The target is the putative VP5 protein from Microviridae, a family of small single-stranded DNA bacteriophages, and the sequence used may be just one domain of it.

Target sequence: MIINVYSIRDACVGFGNPFVQPNDDVALRTMRSLLIDPQSEFSRSPKDYSIWRVGTFDTDTGIIDSVIPEMLSRGECNG

Starting nanobody sequence: QVQLVESGGGLVQAGGSLRLSCAASGRSVSSLPMAWFRQAPGKEREFVAAVYLGGGTYYADSVKGRFTISRDNAKNTVFLQMNSLKPEDTAVYYCAANTRPLGGPYESEFGYWGQGTQVTVSS

Modelled complex:
Amino acid sequence: MIINVYSIRDACVGFGNPFVQPNDDVALRTMRSLLIDPQSEFSRSPKDYSIWRVGTFDTDTGIIDSVIPEMLSRGECNG
Amino acid sequence: QVQLVESGGGLVQAGGSLRLSCAASGRSVSSLPMAWFRQAPGKEREFVAAVYLGGGTYYADSVKGRFTISRDNAKNTVFLQMNSLKPEDTAVYYCAANTRPLGGPYESEFGYWGQGTQVTVSS
């Protein structure tokens, strides 16, 4: 099975640890939930963070393939 | 620490419906991906359905369109509505919780498991 690999990018720091989700819709909904959750670190400065698709992982072979990173939501660094 | 208890399994004729429930205790699971897996006799355990943060869902191809996963965060409970059941759906169904909010669909990422509930679909 081929699954997507994502990373949350902090506009001031760079890409965080990669993680897998089954598709872009799930990843986007997860990101939106984290941005508004007071218990989440991402809600303190939500405009700093964006979510990117950065590759795929084949669960049958263990092969990771990179892609040109694609931003799914926008972020920016303000300082 | 999360404890998961499944209920709602049983014997049903092909074409029928069942609704499985998974009650979580010990902590809230509203911030964790939750999933159902199943294991038929003599087969490997397989993914069935998952619900992620923000309400995104993902289904195995074999159940897409027939099964619906949902959760009720106020009751700390996850459900699997199973319609149009087939004999090949016969299995022990397990509820599982991921250990991380950004956890993926892999069985190994699910650290909390219920004891399972038997579903038997007769022809």

Both chains are numbered sequentially, with no antibody numbering scheme. The site on the target spans strand residues Ile3, Ile8, Phe19, Val20, Gln21 and Phe57, helix residues Val26, Arg29, Thr30, Ser33 and Leu34, and loop residues Met1, Pro22, Asn23, Asp37 and Thr59. The nanobody meets it with its CDR2 and CDR3 loops.

Every structure and outcome here is a computer prediction, untested by experiment. Each trial edits the current lead, initially the starting nanobody, and is compared with it. Edited residues always belong to the nanobody, and the residues they touch belong to the target.

Q: Tyr52 in CDR2 rests against the target's Gln21, Pro22 and Val26. What does Tyr52→Phe do?

A: It is predicted to improve binding and becomes the current lead. Phe52 keeps the same partners. The ring probably does the packing, while the hydroxyl may have been costly to bury beside proline and valine.

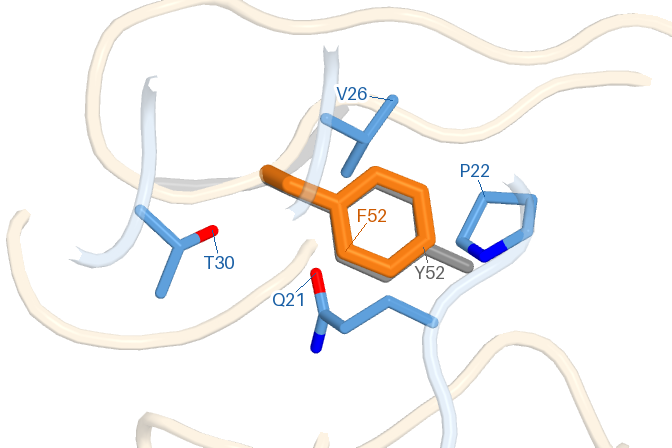
Tyr52→Phe near the target's Gln21, Pro22, Val26 and Thr30, with the old side chain gray, the new one orange and target residues blue. In every panel, a dashed line is a polar contact in that particular model; the text follows the consensus of the predictions, so the two can differ.

Q: Pro105 in CDR3 lies against the target's Ile3. How does Pro105→Arg fare?

A: It is predicted to impair binding severely. The model cannot place the nanobody reliably, so there are no new contacts to read. A long, charged side chain may suit isoleucine poorly, and the loop also loses proline's rigidity.

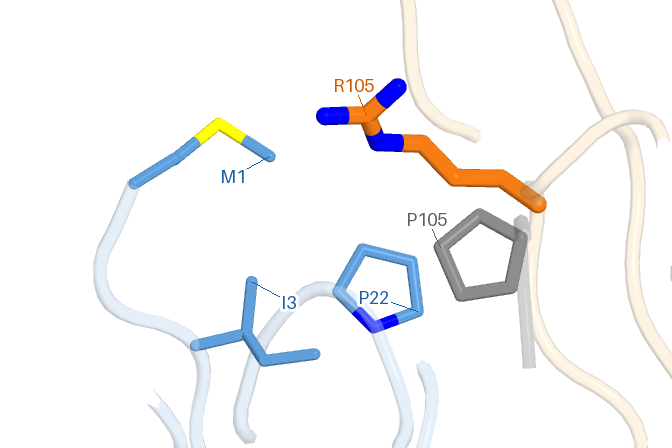
Pro105→Arg beside the target's Met1, Ile3 and Pro22.

Q: In CDR3, Leu102 nestles among the target's Ile8, Phe19 and Leu34, with a backbone hydrogen bond to Gln21, while Glu109 grazes Val20. What follows from Leu102→Val with Glu109→Gly?

A: The pair underperforms badly in silico, leaving no dependable binding position. Valine may be too short for this hydrophobic patch, and glycine may loosen the loop, but their effects cannot be separated here.

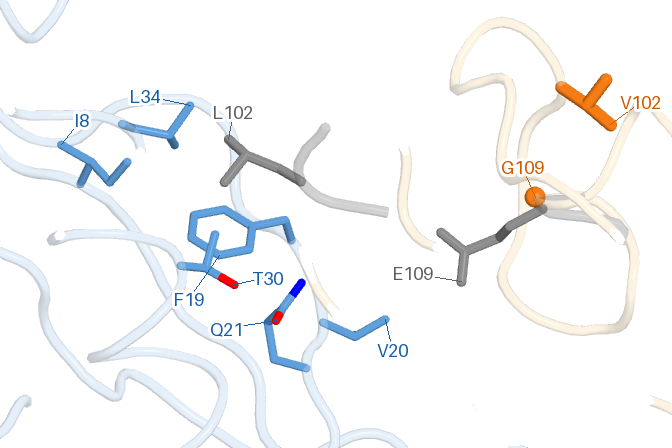
Leu102→Val and Glu109→Gly, laid onto the earlier pose, near the target's Ile8, Phe19, Val20 and Leu34.

Q: Also in CDR3, Arg100 has no lasting target contact, and Tyr106 now leans on Ile3 and Thr59. What about Arg100→Ser with Tyr106→Phe?

A: The modelled interaction gets stronger, and both edits enter the current lead. Ser100 also lacks a steady partner, while Phe106 adds the target's Val20 to its contacts. Shedding a hydroxyl plausibly suits this largely nonpolar surface, though either edit could be responsible.

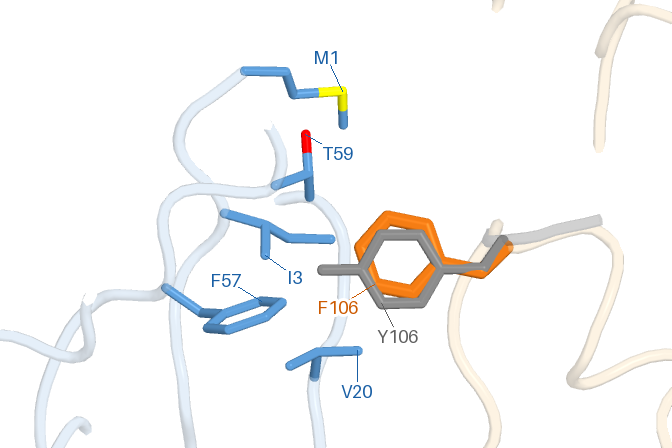
Tyr106→Phe among the target's Met1, Ile3, Val20, Phe57 and Thr59.

Q: Gly56 in CDR2 brushes the target's Val26 and Arg29, and Pro101 in CDR3 brushes Gln21, Thr30 and Leu34. What happens with Gly56→Ala and Pro101→Gly?

A: Together they are predicted to be very harmful, and no trustworthy complex emerges. Such light contacts do not explain the loss. Loop shape may, since one edit restricts the backbone and the other frees it.

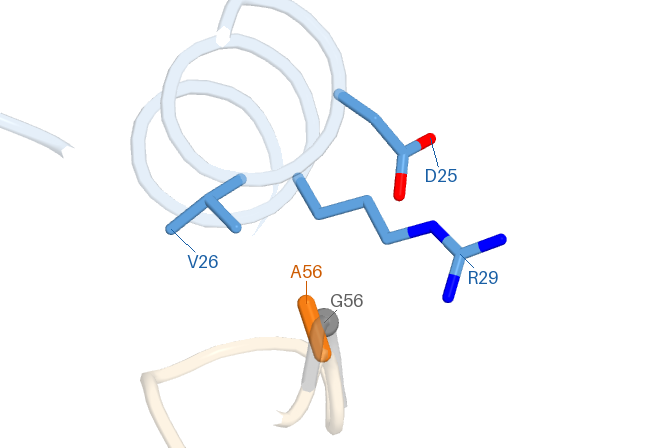
Gly56→Ala near the target's Asp25, Val26 and Arg29.

Q: Phe52 in CDR2 now covers the target's Pro22 and Val26. How does Phe52→Val compare?

A: The modelled interaction gets much weaker. Val52 only skims Gln21, Pro22 and Val26. The nanobody's Gly54 gains backbone hydrogen bonds to the target's Arg29 and Thr30, but those from Leu53 to Thr30 and Gly103 to Gln21 disappear, as does Pro105's packing on Ile3. The ring likely helps seat both loops.

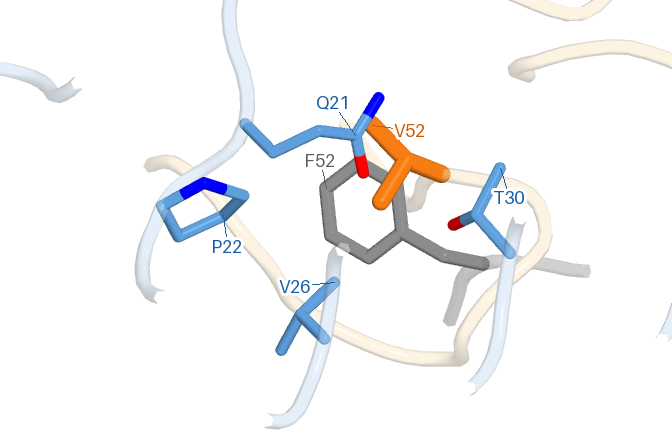
Phe52→Val beside the target's Gln21, Pro22, Val26 and Thr30.

Q: Gly54 in CDR2 lightly meets the target's Arg29 and Ser33, and Leu102 in CDR3 sits against Ile8, Phe19 and Leu34. What comes of Gly54→Asp with Leu102→Trp?

A: This variant is predicted to impair binding greatly, and its placement is uncertain. Tryptophan may overfill the hydrophobic patch, or aspartate may strain a backbone suited to glycine, despite the opposite charge on Arg29 nearby.

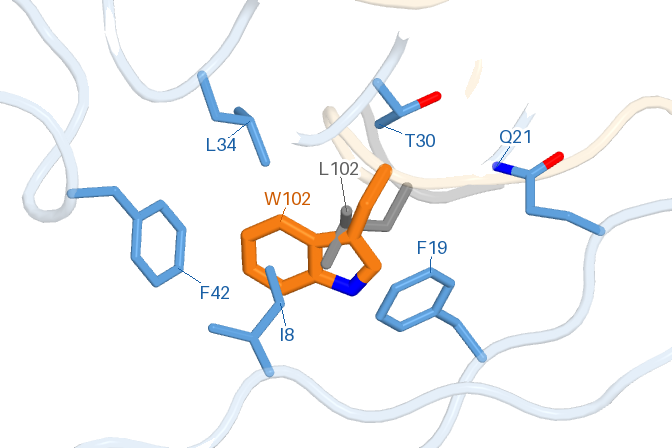
Leu102→Trp near the target's Ile8, Phe19, Leu34 and Phe42.

Q: Gly104 in CDR3 forms a backbone-to-backbone hydrogen bond with the target's Val20. What is the effect of Gly104→Phe?

A: It underperforms by a wide margin in silico. Phe104 touches Met1, Ile3, Val20, Gln21 and Pro22, and the nanobody's Leu53 gains a hydrogen bond to Thr30. Yet the backbone bond to Val20 goes, Pro105 leaves Ile3, and Phe106 leaves Val20. The ring seems to displace a loop that glycine lets lie close.

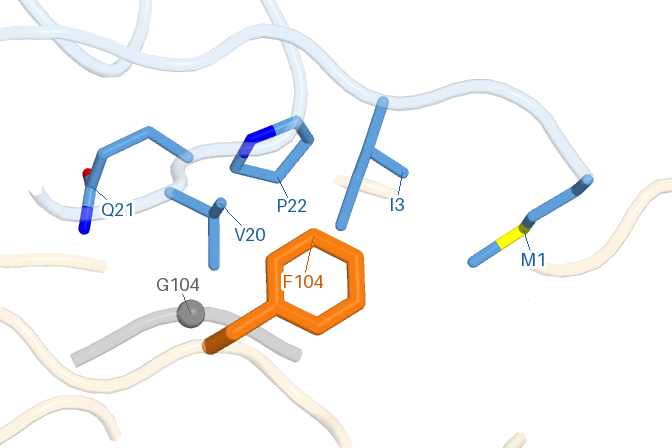
Gly104→Phe among the target's Met1, Ile3, Val20, Gln21 and Pro22.

Q: Tyr58 in CDR2 rests on the target's Pro22, and Phe106 in CDR3 on Ile3, Val20 and Thr59. How do Tyr58→Phe and Phe106→Ile fare together?

A: They outperform the current lead in silico and are both carried forward. Phe58 adds the target's Met1, Ile106 adds Phe57, and the nanobody's Pro105 now reaches Pro22. A less polar ring and a compact, branched side chain may allow a closer fit, though neither is tested alone.

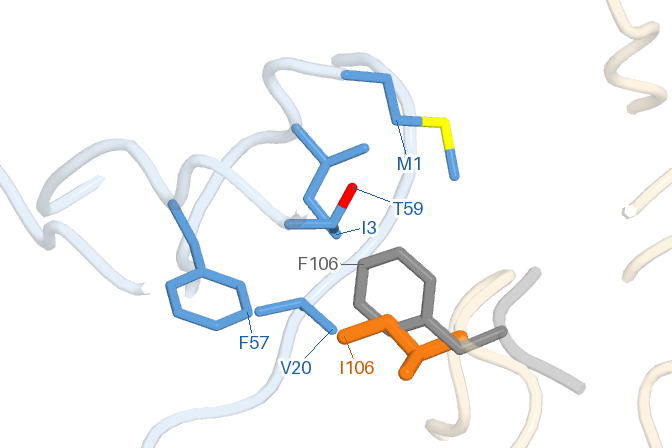
Phe106→Ile among the target's Met1, Ile3, Val20, Phe57 and Thr59.

Q: Phe52 in CDR2 contacts the target's Pro22 and Val26, while Pro105 in CDR3 contacts Met1, Ile3 and Pro22. What do Phe52→Tyr and Pro105→Val bring?

A: The pair is predicted to be harmful. Tyr52 keeps the same partners, while Val105 holds Met1 and Ile3 but loses Pro22. The restored hydroxyl may cost something, as the first trial suggests, and so may the loss of proline's ring.

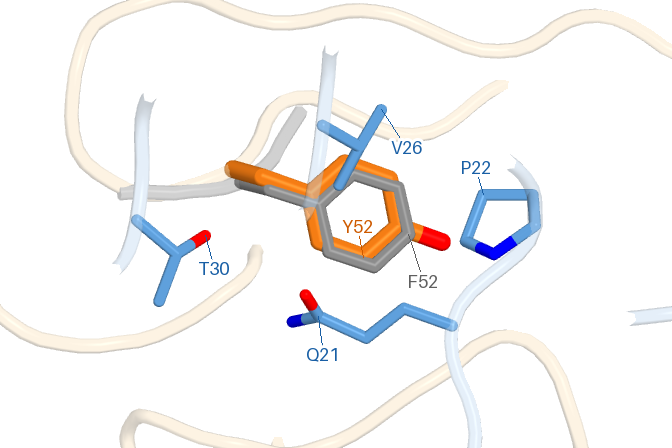
Phe52→Tyr beside the target's Gln21, Pro22, Val26 and Thr30.

Q: In CDR3, Pro101 skims the target's Gln21, Thr30 and Leu34, and Leu102 presses on Ile8, Phe19 and Leu34. What about Pro101→Ile with Leu102→Phe?

A: The modelled interaction gets weaker. Ile101 only grazes Gln21 and Leu34. Phe102 keeps leucine's partners and adds the target's Phe42, and the nanobody's Leu53 gains Ser33, but Gly103 loses its hydrogen bond to Gln21. Extra bulk or the missing proline may shift the backbone enough to outweigh the added packing.

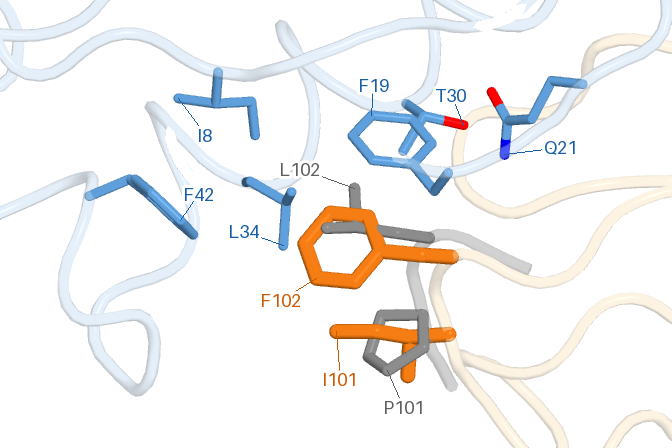
Pro101→Ile and Leu102→Phe near the target's Ile8, Phe19, Gln21, Leu34 and Phe42.

Q: Gly103 in CDR3 hydrogen-bonds through its backbone to the target's Gln21, and Pro105 lies on Met1, Ile3 and Pro22. How does the design respond to Gly103→Ser and Pro105→Lys?

A: Predicted binding is greatly impaired, with no reliable arrangement of the two proteins. Lysine echoes the earlier arginine by bringing charge to a nonpolar spot, though serine could also disturb the loop's turn.

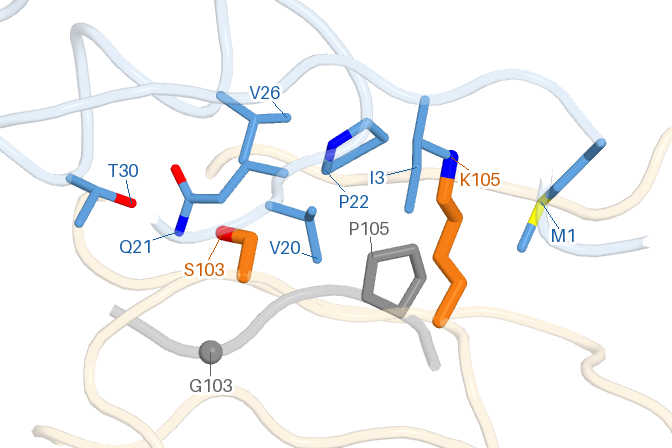
Gly103→Ser and Pro105→Lys, laid onto the earlier pose, near the target's Met1, Ile3, Gln21 and Pro22.

Q: The ring of Phe52 in CDR2 sits against the target's Pro22 and Val26. What does Phe52→Met do?

A: It is predicted to be highly harmful, and the model finds no convincing fit. Methionine is hydrophobic but flexible. Taken with the valine result, this suggests that the position needs a flat, rigid ring.

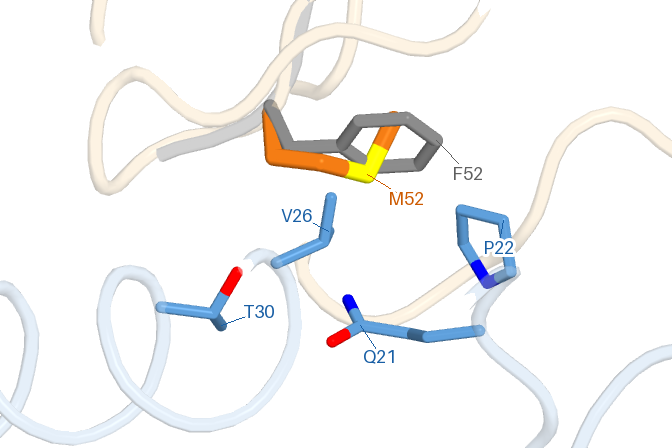
Phe52→Met, laid onto the earlier pose, beside the target's Gln21, Pro22, Val26 and Thr30.

Q: In CDR2, Phe52 meets the target's Pro22 and Val26, and Gly54 brushes Arg29 and Ser33. What if Phe52→Met comes with Gly54→Tyr?

A: The variant falls far behind in silico, again without a credible placement. Methionine alone already produces such a loss, so tyrosine offers no evident rescue, and its own effect remains unknown.

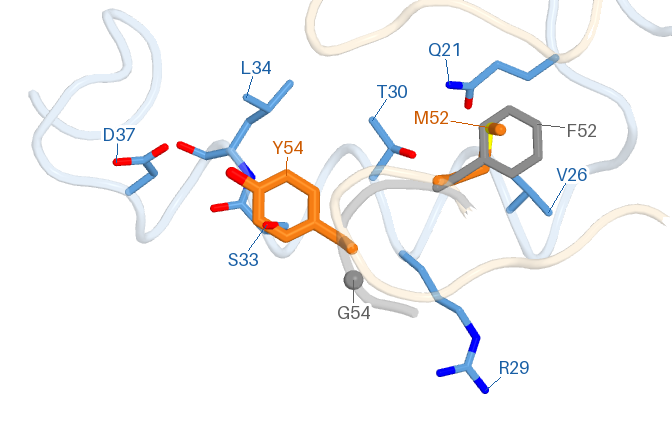
Phe52→Met and Gly54→Tyr, laid onto the earlier pose, near the target's Val26, Arg29, Thr30 and Ser33.

Q: Phe58 in CDR2 spans the target's Met1 and Pro22, and Leu102 in CDR3 spans Ile8, Phe19 and Leu34. What results from Phe58→His with Leu102→Val?

A: These edits are predicted to impair binding. His58 retains only Pro22, and Val102 only Phe19. Both lose hydrophobic contact, probably because histidine is smaller and more polar, and valine lacks leucine's reach.

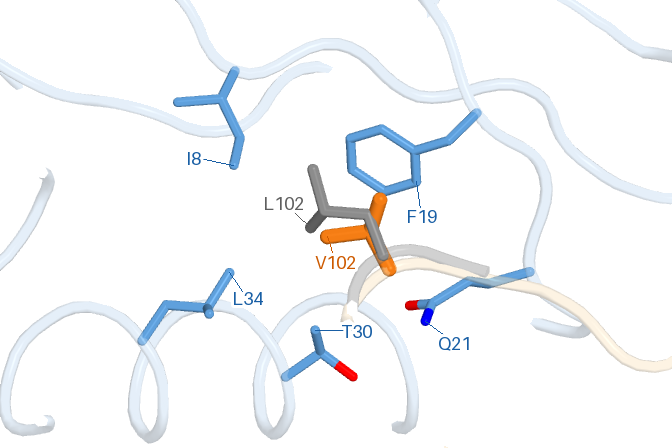
Leu102→Val near the target's Ile8, Phe19, Gln21, Thr30 and Leu34.

Q: Phe58 in CDR2 touches the target's Met1 and Pro22, while Ile106 in CDR3 touches Ile3, Val20, Phe57 and Thr59. How do Phe58→Ser and Ile106→Leu compare?

A: The combination underperforms in silico. Ser58 loses Met1 and Leu106 loses Phe57, although the nanobody's Leu102 gains a backbone hydrogen bond to Gln21. Serine's small size, leucine's different branching, or both may leave the packing incomplete.

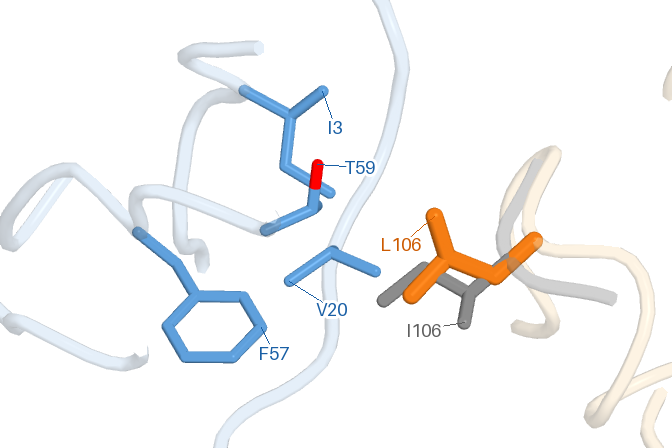
Ile106→Leu among the target's Ile3, Val20, Phe57 and Thr59.

Q: Leu53 in CDR2 lies on the target's Thr30 and Leu34, with a backbone-to-backbone hydrogen bond to Thr30, and Glu109 in CDR3 grazes Val20. What happens with Leu53→Ile and Glu109→Asp?

A: The modelled interaction weakens. Ile53 adds Ser33 but loses the hydrogen bond, and Asp109 has no steady partner. The nanobody's Leu102 gains a backbone bond to Gln21 but leaves Ile8, and Ile106 leaves Val20. Either edit may nudge the loops out of their close fit.

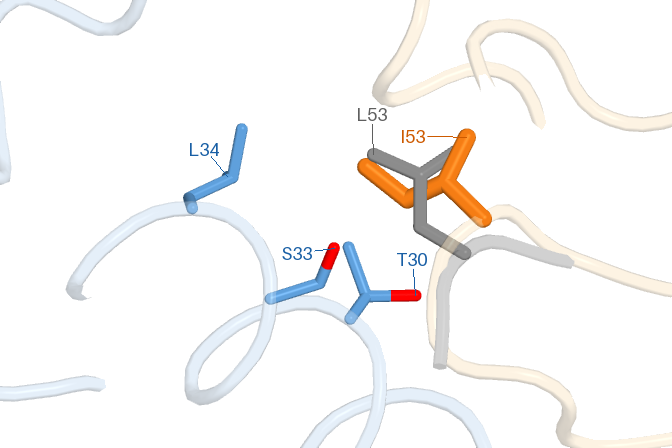
Leu53→Ile beside the target's Thr30, Ser33 and Leu34.

Q: Gly56 in CDR2 makes only faint contact with the target's Val26 and Arg29. What is the effect of Gly56→Pro?

A: It is predicted to be harmful. Pro56 packs against both residues, and the nanobody's Leu102 gains a backbone hydrogen bond to Gln21, but Leu53 loses its backbone bond to Thr30. Proline probably forces CDR2 into a less suitable shape.

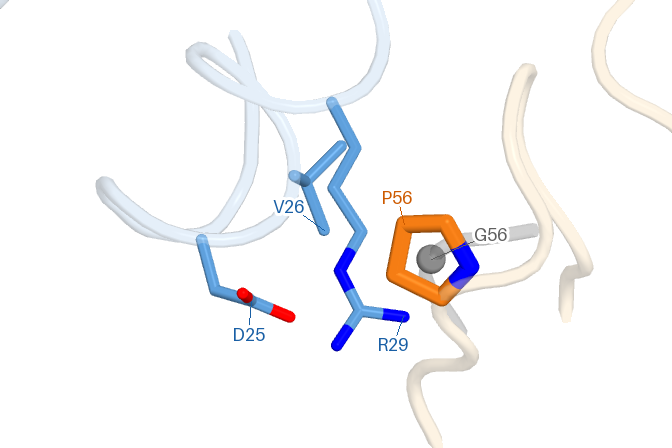
Gly56→Pro near the target's Asp25, Val26 and Arg29.

The best design overall comes from the ninth trial and differs from the start by Tyr52→Phe, Tyr58→Phe, Arg100→Ser and Tyr106→Ile. It far outperforms the starting nanobody in silico, although confidence in its predicted interface is only moderate.

Final sequence: QVQLVESGGGLVQAGGSLRLSCAASGRSVSSLPMAWFRQAPGKEREFVAAVFLGGGTFYADSVKGRFTISRDNAKNTVFLQMNSLKPEDTAVYYCAANTSPLGGPIESEFGYWGQGTQVTVSS

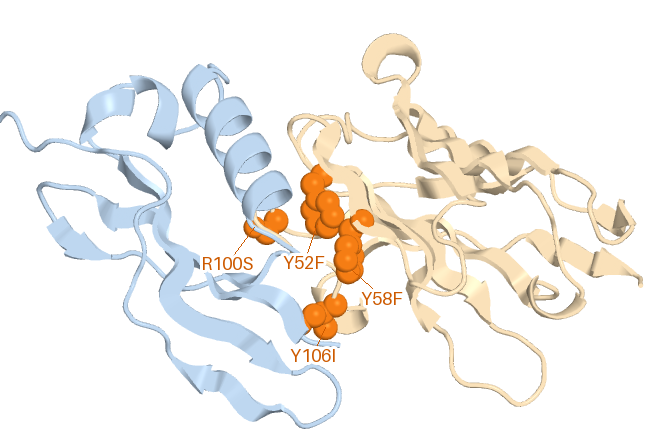
The whole final complex, with the target pale blue, the nanobody pale orange and side chains that differ from the start as orange spheres.

For this target, the predictions favor closely fitted hydrophobic side chains supported by backbone hydrogen bonds. In CDR2, that means Phe52 against the target's Pro22 and Val26, Leu53 against Thr30 and Leu34, and Phe58 against Met1 and Pro22. In CDR3, it means Leu102 against Ile8, Phe19 and Leu34, Pro105 against Met1, Ile3 and Pro22, and Ile106 against Ile3, Val20, Phe57 and Thr59. The favored backbone bonds link the nanobody's Leu53, Gly103 and Gly104 to the target's Thr30, Gln21 and Val20, respectively.

The predictions argue against losing the ring at nanobody position 52, or introducing positive charge at 105, bulk at 104 or proline at 56. Resizing Leu102 and making position 58 polar also look unfavorable, although that evidence comes only from paired edits. Added packing is not favored when it costs those backbone bonds.